# Antibody Fv substitutions against a Streptomyces acyl carrier protein

The serine that carries the phosphopantetheine arm in acyl carrier proteins lies within the site addressed here, a patch of helices and loops on a Streptomyces member of the family. The binder is an antibody Fv. All structures and binding outcomes below are computational estimates, and none has been measured.

Target sequence: MNDTTTTLDRLIAVVEALDPQLADADPDATYQALGLDSLTLTEISMRIESDFEVPVDDTEITEEFSLRSTARLVDDKLAHRTKEQ

Starting Fv: VH: DVQLQESGPSLVKPSQTLSLTCSVTGDSITNRIWSWIRKFPGNRLEYMGYVMHKGKTYYNPSLKSRISITRDTSKNQYYLDLNSVTTEDTATYYCANVSGRYWGQGTLVTVSA VL: DIVLTQSPATLSVTPGNSVSLSCRASQSIGTSLHWYQQKSHESPRLLIKAASIRLSGIPSRFSGSGSGTDFTLSINSVETEDFGMYFCQQVKEDPRTFGGGTKLEIK

A model of the two together, with the target as the first chain:
Amino acid sequence: MNDTTTTLDRLIAVVEALDPQLADADPDATYQALGLDSLTLTEISMRIESDFEVPVDDTEITEEFSLRSTARLVDDKLAHRTKEQ
Amino acid sequence: DVQLQESGPSLVKPSQTLSLTCSVTGDSITNRIWSWIRKFPGNRLEYMGYVMHKGKTYYNPSLKSRISITRDTSKNQYYLDLNSVTTEDTATYYCANVSGRYWGQGTLVTVSA
Amino acid sequence: DIVLTQSPATLSVTPGNSVSLSCRASQSIGTSLHWYQQKSHESPRLLIKAASIRLSGIPSRFSGSGSGTDFTLSINSVETEDFGMYFCQQVKEDPRTFGGGTKLEIK
Repeated sequence: MNDTTTTLDRLIAVVEALDPQLADADPDATYQALGLDSLTLTEISMRIESDFEVPVDDTEITEEFSLRSTARLVDDKLAHRTKEQ
Repeated sequence: DVQLQESGPSLVKPSQTLSLTCSVTGDSITNRIWSWIRKFPGNRLEYMGYVMHKGKTYYNPSLKSRISITRDTSKNQYYLDLNSVTTEDTATYYCANVSGRYWGQGTLVTVSA
Repeated sequence: DIVLTQSPATLSVTPGNSVSLSCRASQSIGTSLHWYQQKSHESPRLLIKAASIRLSGIPSRFSGSGSGTDFTLSINSVETEDFGMYFCQQVKEDPRTFGGGTKLEIK
């Protein structure tokens, strides 16, 4: 049985470990609207760096991001890694 | 399922160093930002500081010369050291994650001669 | 440091009645405010984050409102289990600071 997982689905699983309420959040809502502060955003960056194995600077993911725009950032980082092989 | 538990002495003499341990289960301490908070008699809460990824720390300026927060990832523990204590450091000490979702039970430390 | 002033210091209420607790910040903090409950011999319990977002498992009788400098925690139809201390915390900047608390007690 084949199972395909998008970056957004993987990201939701990652952030659910930090805050279970994020699993059901609107993926287009900003982190500010979801009530995340700067230290929580740093925790998200830490988990993304670890789980997706891409570098994420502390300041790249801001309150204006959403789960979907974060997934796009991760996809861009993964695509650049592949192109520069 | 994340659980925190403080441990350490309940009585410390003035001028000594107060040393506490927070033991964490249910997650690796490298995955979150961890803090120390204390509650004085009279219900005043003070945020003491935190340790973040790669061991980077923040300390409340009111404590900066006296406070150290460290961690041991192999034991999944982080620590508070508060130097040169006085009776004004008598408080209940809590470990907590930075979001405030998970707290230890608190440990009362009395500073007295 | 951002100072948070909570009022009243003590609030006496008969179960079933509704109350509002005030938290005022010394400067604007947007919505970067949390509310905690602490009962005797217990650790603080996070109720509301970001001024108005109730955590999962917190009864719907608790609600938070406000932005900028003026914030309110409302408890609709107080239950006997609600008595204890309530603290606000600003998370806009370091050092994170707490209000002095409001004691909610039985009338």

H: and L: mark heavy- and light-chain residues, numbered sequentially along each chain, and residues without a prefix belong to the target. Each mutant is built on and compared with the template, the best design up to that point.

Mutant 1. H:N31D/H:V98F is predicted to bind much more weakly. In the template, H:N31 in CDR-H1 rests against R47 and H:V98 in CDR-H3 against L39. The mutant cannot be placed reliably on the target. Aspartate should suit a neighbouring arginine, so crowding by the phenyl ring is a plausible cause, but neither substitution is tested alone.

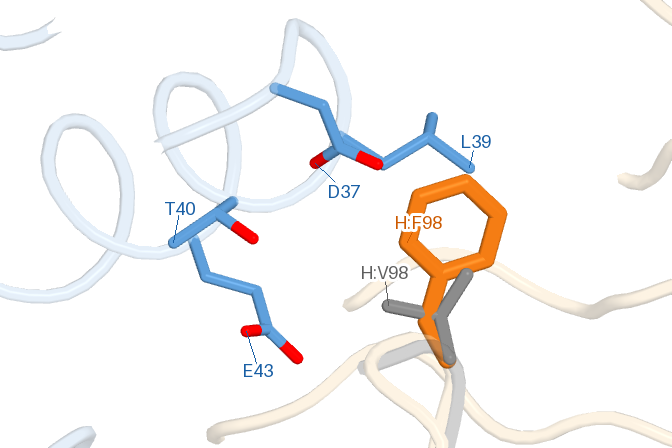
H:V98F laid onto the template's pose near D37, L39, T40 and E43, with the old side chain gray, the new one orange and target residues blue. Each close-up shows one of several predicted models, with close polar atoms joined by dashes; the text counts only contacts that most of the models share.

Mutant 2. H:I33V/L:V91N is a poorer predicted binder. H:I33 in CDR-H1 sits among L39, T42, E43 and M46, with a backbone hydrogen bond to E43, while L:V91 in CDR-L3 leans on D37. The mutant has no dependable pose. Trimming the isoleucine may loosen the packing, though the polar asparagine could also be responsible.

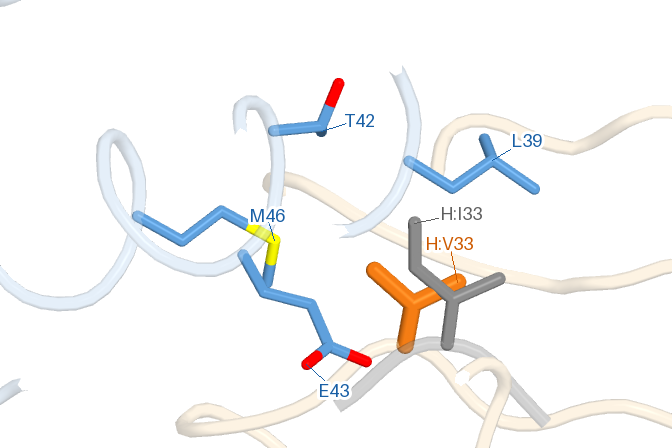
H:I33V with L39, T42, E43 and M46.

Mutant 3. H:D27G/L:L55R is expected to reduce affinity. Glycine removes the salt bridge from H:D27 in CDR-H1 to R47, and arginine puts a charge in CDR-L2 where leucine only grazes Q21. The modelled binding mode is too uncertain to show new contacts.

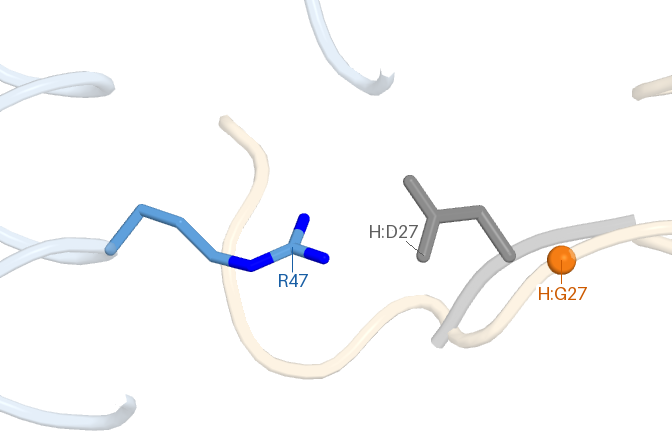
H:D27G beside R47.

Mutant 4. H:D27G alone is predicted to be harmful, and again no reliable pose emerges. This substitution is therefore enough to cause a loss, probably because R47 is deprived of its acidic partner. The effect of L:L55R remains unclear.

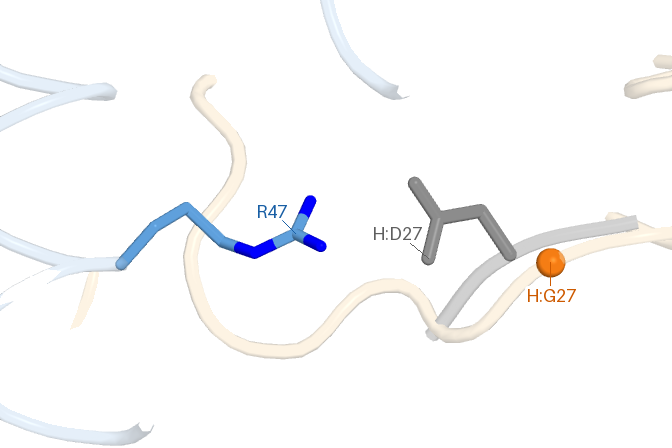
The single substitution H:D27G with R47.

Mutant 5. L:V91I is predicted to be tolerated, with no clear change in binding, and the template stays. Isoleucine lies against D37 just as valine does. There seems to be room for an extra carbon, but little to gain from it.

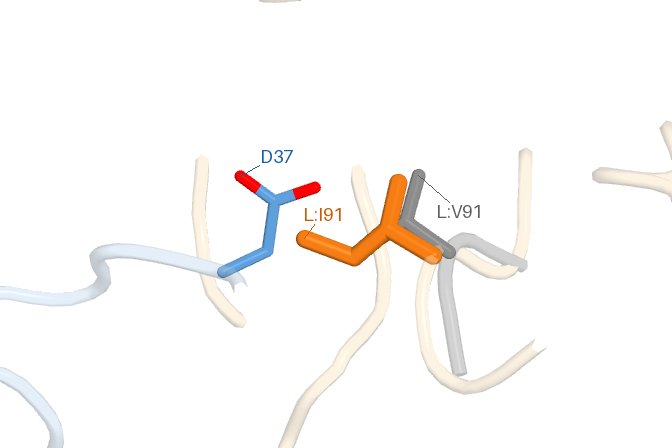
L:V91I next to D37.

Mutant 6. A large drop in affinity is expected for H:D27S/L:R96K. Serine gives up the salt bridge to R47. In CDR-L3, L:R96 pairs with D37 and lies against L39, and lysine keeps its charge without the broad guanidinium group. Both ion pairs may suffer, but the pose is too uncertain to divide the blame.

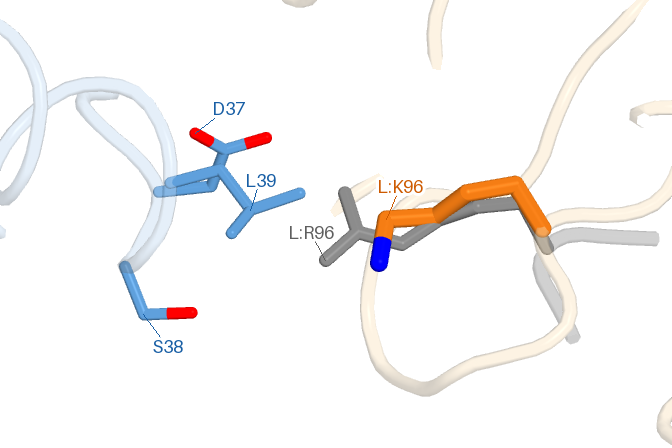
L:R96K with D37, S38 and L39.

Mutant 7. H:R32N/H:I33P/H:Y50R is predicted to be severely damaging. In the template, H:R32 in CDR-H1 hydrogen-bonds to the backbone of A17 and L18, H:I33 packs against the helix bearing E43, and H:Y50 in CDR-H2 covers L39. The mutant finds no convincing placement. Proline lacks a backbone NH and may disrupt the bond to E43, while arginine brings charge to a hydrophobic contact.

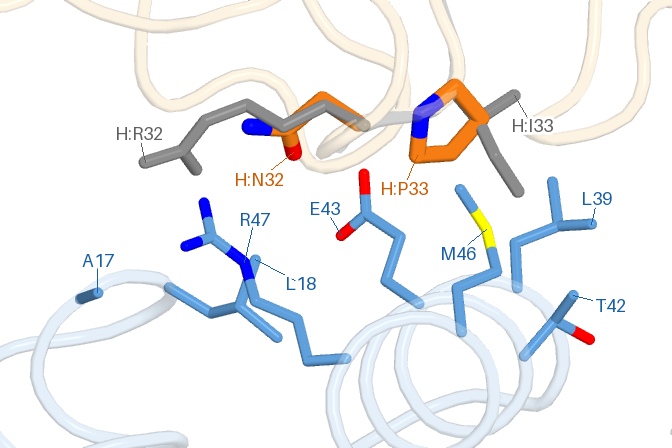
H:I33P and H:R32N laid onto the template's pose, with A17, L18, L39, T42, E43, M46 and R47.

Mutant 8. H:R32G/H:H53N is predicted to bind much more tightly and becomes the template. H:R32 bonds to the target backbone and packs on L18, but also holds a positive charge close to R47. Glycine gives all this up and only brushes E43, M46 and R47. In CDR-H2, asparagine keeps the histidine's contact with M46. Elsewhere, H:N31 gains a hydrogen bond to S50, H:M52 meets M46, and L:S56 trades packing on Q21 for a backbone hydrogen bond. Relief of charge repulsion may let the loops settle, although the two substitutions are not separated.

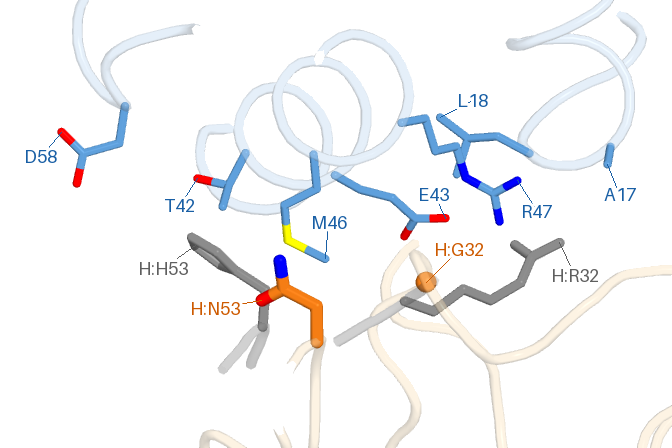
H:R32G and H:H53N with A17, L18, T42, E43, M46, R47 and D58.

Mutant 9. L:L55I is predicted to be harmless, leaving binding about the same, and is not kept. Both isomers make only glancing contact with Q21, so the shift in branching probably matters little.

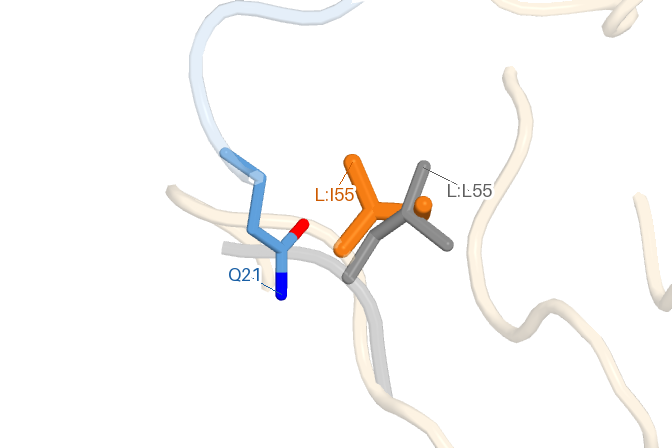
L:L55I near Q21.

Mutant 10. With H:D27L, the Fv is predicted to bind more weakly. The salt bridge to R47 gives way to faint contacts with A17 and R47, and L:S56 loses its backbone bond to Q21. Together with the glycine result, this suggests that the position needs its negative charge and that hydrophobic bulk cannot replace it.

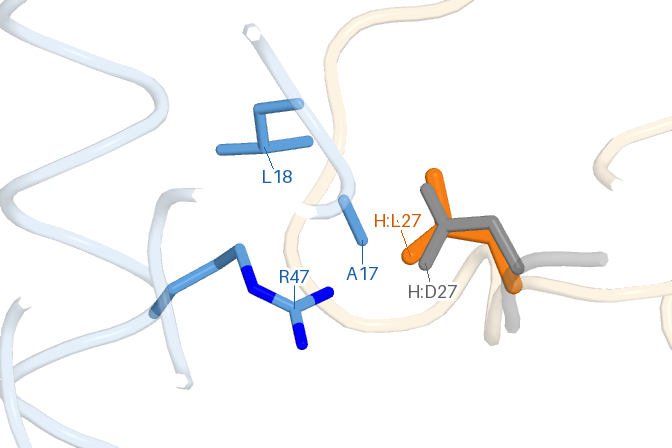
H:D27L with A17, L18 and R47.

Mutant 11. H:R101Y is expected to enhance affinity and is carried forward. The CDR-H3 arginine forms a salt bridge with D19 and touches P20, whereas tyrosine packs on P20 and Q21. H:N97 and H:S99 gain hydrogen bonds to the L18 backbone and H:V2 reaches A17, while L:R54 loses its backbone bond to Q21. Aromatic rings pack well on proline, and the closer fit of the loop seems to outweigh the lost ion pair.

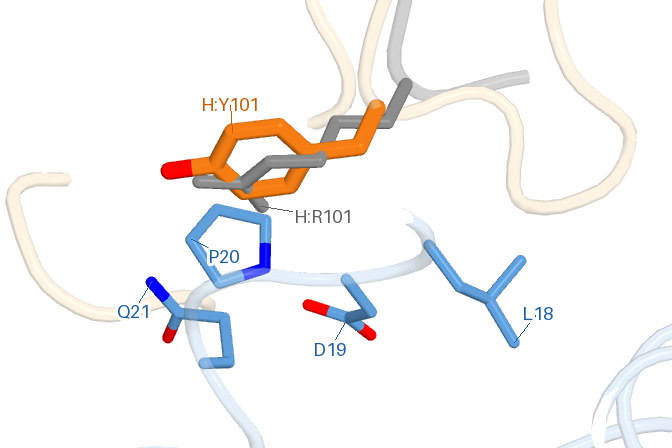
H:R101Y with L18, D19, P20 and Q21.

Mutant 12. H:N31S/H:M52R is a poorer predicted binder. Serine stays against R47 but loses the asparagine's hydrogen bond and packing with S50. In CDR-H2, arginine exchanges the methionine's contact with M46 for a salt bridge to D58. H:N53 now bonds to D58 and H:Y101 to D19, but H:D27 leaves A17 and H:N97 releases the L18 backbone. The new polar contacts apparently fail to repay these losses.

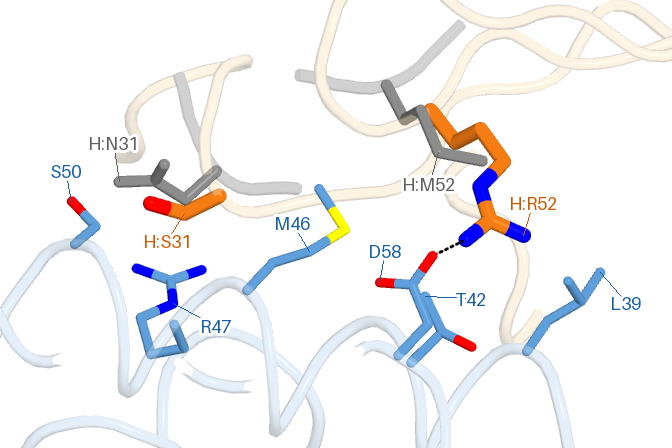
H:N31S and H:M52R with L39, T42, M46, R47, S50 and D58.

Mutant 13. L:K49L/L:D94Y is predicted to be very harmful. The framework residue L:K49 forms a salt bridge with D19 and a hydrogen bond to the L34 backbone. Leucine can make neither and hardly reaches the target. In CDR-L3, tyrosine packs on L39, which the aspartate only skims. The missing lysine is the likelier cause, though this pair cannot establish it.

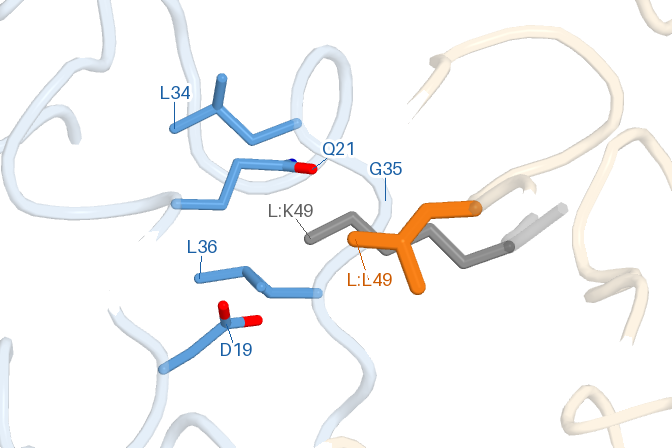
L:K49L with D19, Q21, L34, G35 and L36.

Mutant 14. H:M52R/H:Y101R is expected to reduce affinity. H:R52 again swaps M46 for D58. The restored H:R101 gives up the ring's packing on P20 and Q21 without recovering its salt bridge to D19. H:V2 and H:D27 lose A17 and H:N97 loses the L18 backbone, although L:R54 regains its bond to Q21. This fits a preference for tyrosine at H:101, but H:M52R may share the cost.

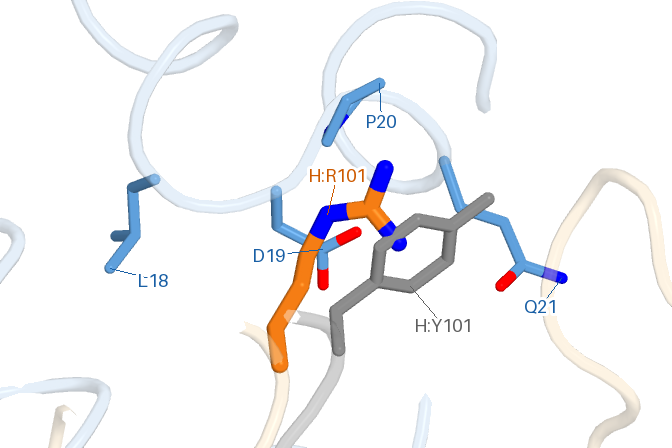
H:Y101R with L18, D19, P20 and Q21.

Mutant 15. H:N31S/H:M52R/L:L55A is predicted to be advantageous and becomes the template. H:S31 again keeps R47 and loses S50, but this time H:R52 bridges to D58 while retaining the packing on M46. Alanine largely withdraws from Q21, which the leucine contacts in this template. H:S99 gains packing on L18, and H:Y101 both touches and hydrogen-bonds to D19. L:L55A is the only difference from mutant 12, so it tips the balance in this combination. Its own contacts do not explain why, though a smaller side chain may let the Fv seat better.

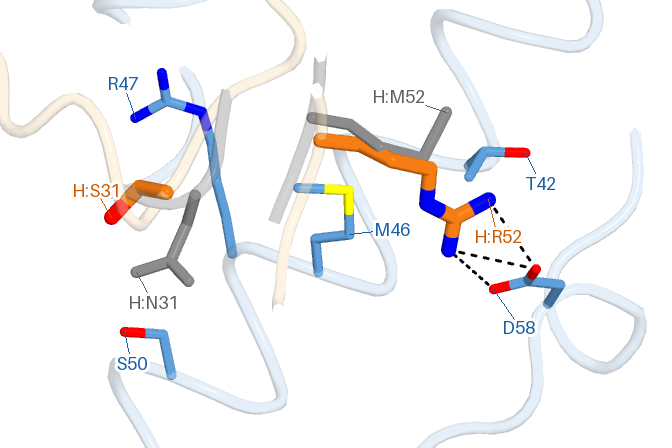
H:N31S and H:M52R with T42, M46, R47, S50 and D58.

Mutant 16. H:I33K/L:I53V/L:R96F is a far poorer predicted binder. In the template, H:I33 packs on T42, E43 and M46, L:I53 in CDR-L2 on L34, and L:R96 on L39. No trustworthy pose is found for the mutant. Lysine might pair with E43, but burying its charge could cost more, and the other two substitutions reshape packing contacts as well.

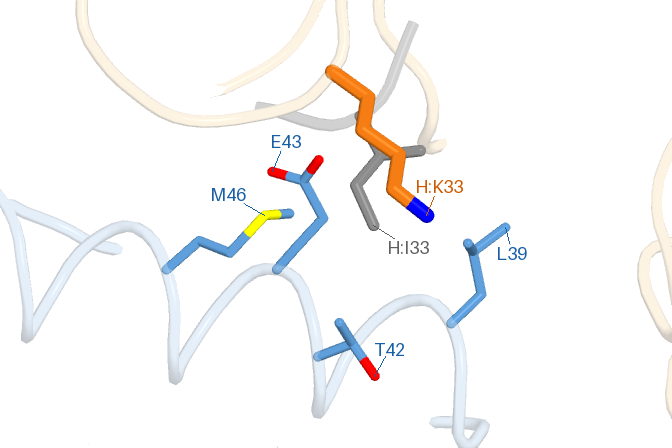
H:I33K with L39, T42, E43 and M46.

Mutant 17. L:K49N is predicted to bind much more weakly. The lysine now engages D19, Q21 and the L34 backbone, and asparagine keeps only the hydrogen bond to Q21. H:D27 also loses its packing on A17, and H:S99 its packing on L18. As leucine also fares badly, the position probably needs the reach and positive charge of lysine.

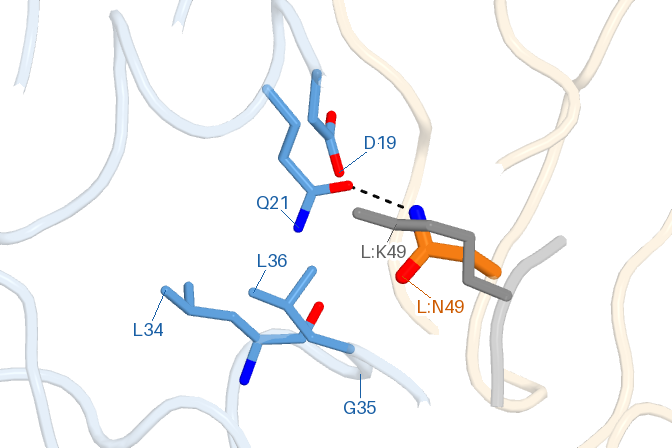
L:K49N with D19, Q21, L34, G35 and L36.

The best design overall is mutant 15, which differs from the start by H:N31S/H:R32G/H:M52R/H:H53N/H:R101Y/L:L55A. It has a confidently modelled interface and is predicted to bind much more tightly than the starting Fv.

Final Fv: VH: DVQLQESGPSLVKPSQTLSLTCSVTGDSITSGIWSWIRKFPGNRLEYMGYVRNKGKTYYNPSLKSRISITRDTSKNQYYLDLNSVTTEDTATYYCANVSGYYWGQGTLVTVSA VL: DIVLTQSPATLSVTPGNSVSLSCRASQSIGTSLHWYQQKSHESPRLLIKAASIRASGIPSRFSGSGSGTDFTLSINSVETEDFGMYFCQQVKEDPRTFGGGTKLEIK

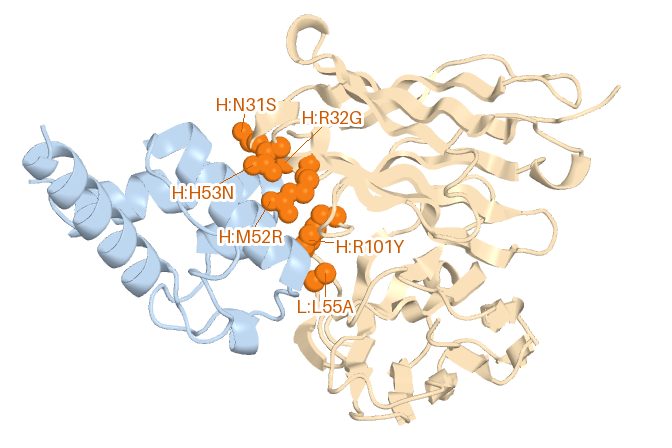
The whole final complex, with the target pale blue, the binder pale orange and the side chains that differ from the start as orange spheres.

## What the target wants

The predictions favor two charged anchors: an aspartate at H:27 facing R47, and a lysine at L:49 reaching D19, Q21 and the L34 backbone. Neutral replacements fare poorly at both. They also favor tyrosine over arginine at H:101, lying on P20 while H:N97 and H:S99 bond to the L18 backbone.

Along the helix from L39 to M46, the favored designs keep H:I33, H:Y50, H:V98 and L:R96 as packing partners. Every mutant that alters one of these is predicted to be worse, though each carries other substitutions too. Glycine at H:32 with asparagine at H:53 gives the largest predicted gain, which argues against placing a positive charge beside R47.

Either valine or isoleucine is tolerated at L:91. Arginine at H:52 can reach D58, but is favored only together with serine at H:31 and alanine at L:55, where it also keeps contact with M46. A new salt bridge that comes at the expense of existing packing is best avoided.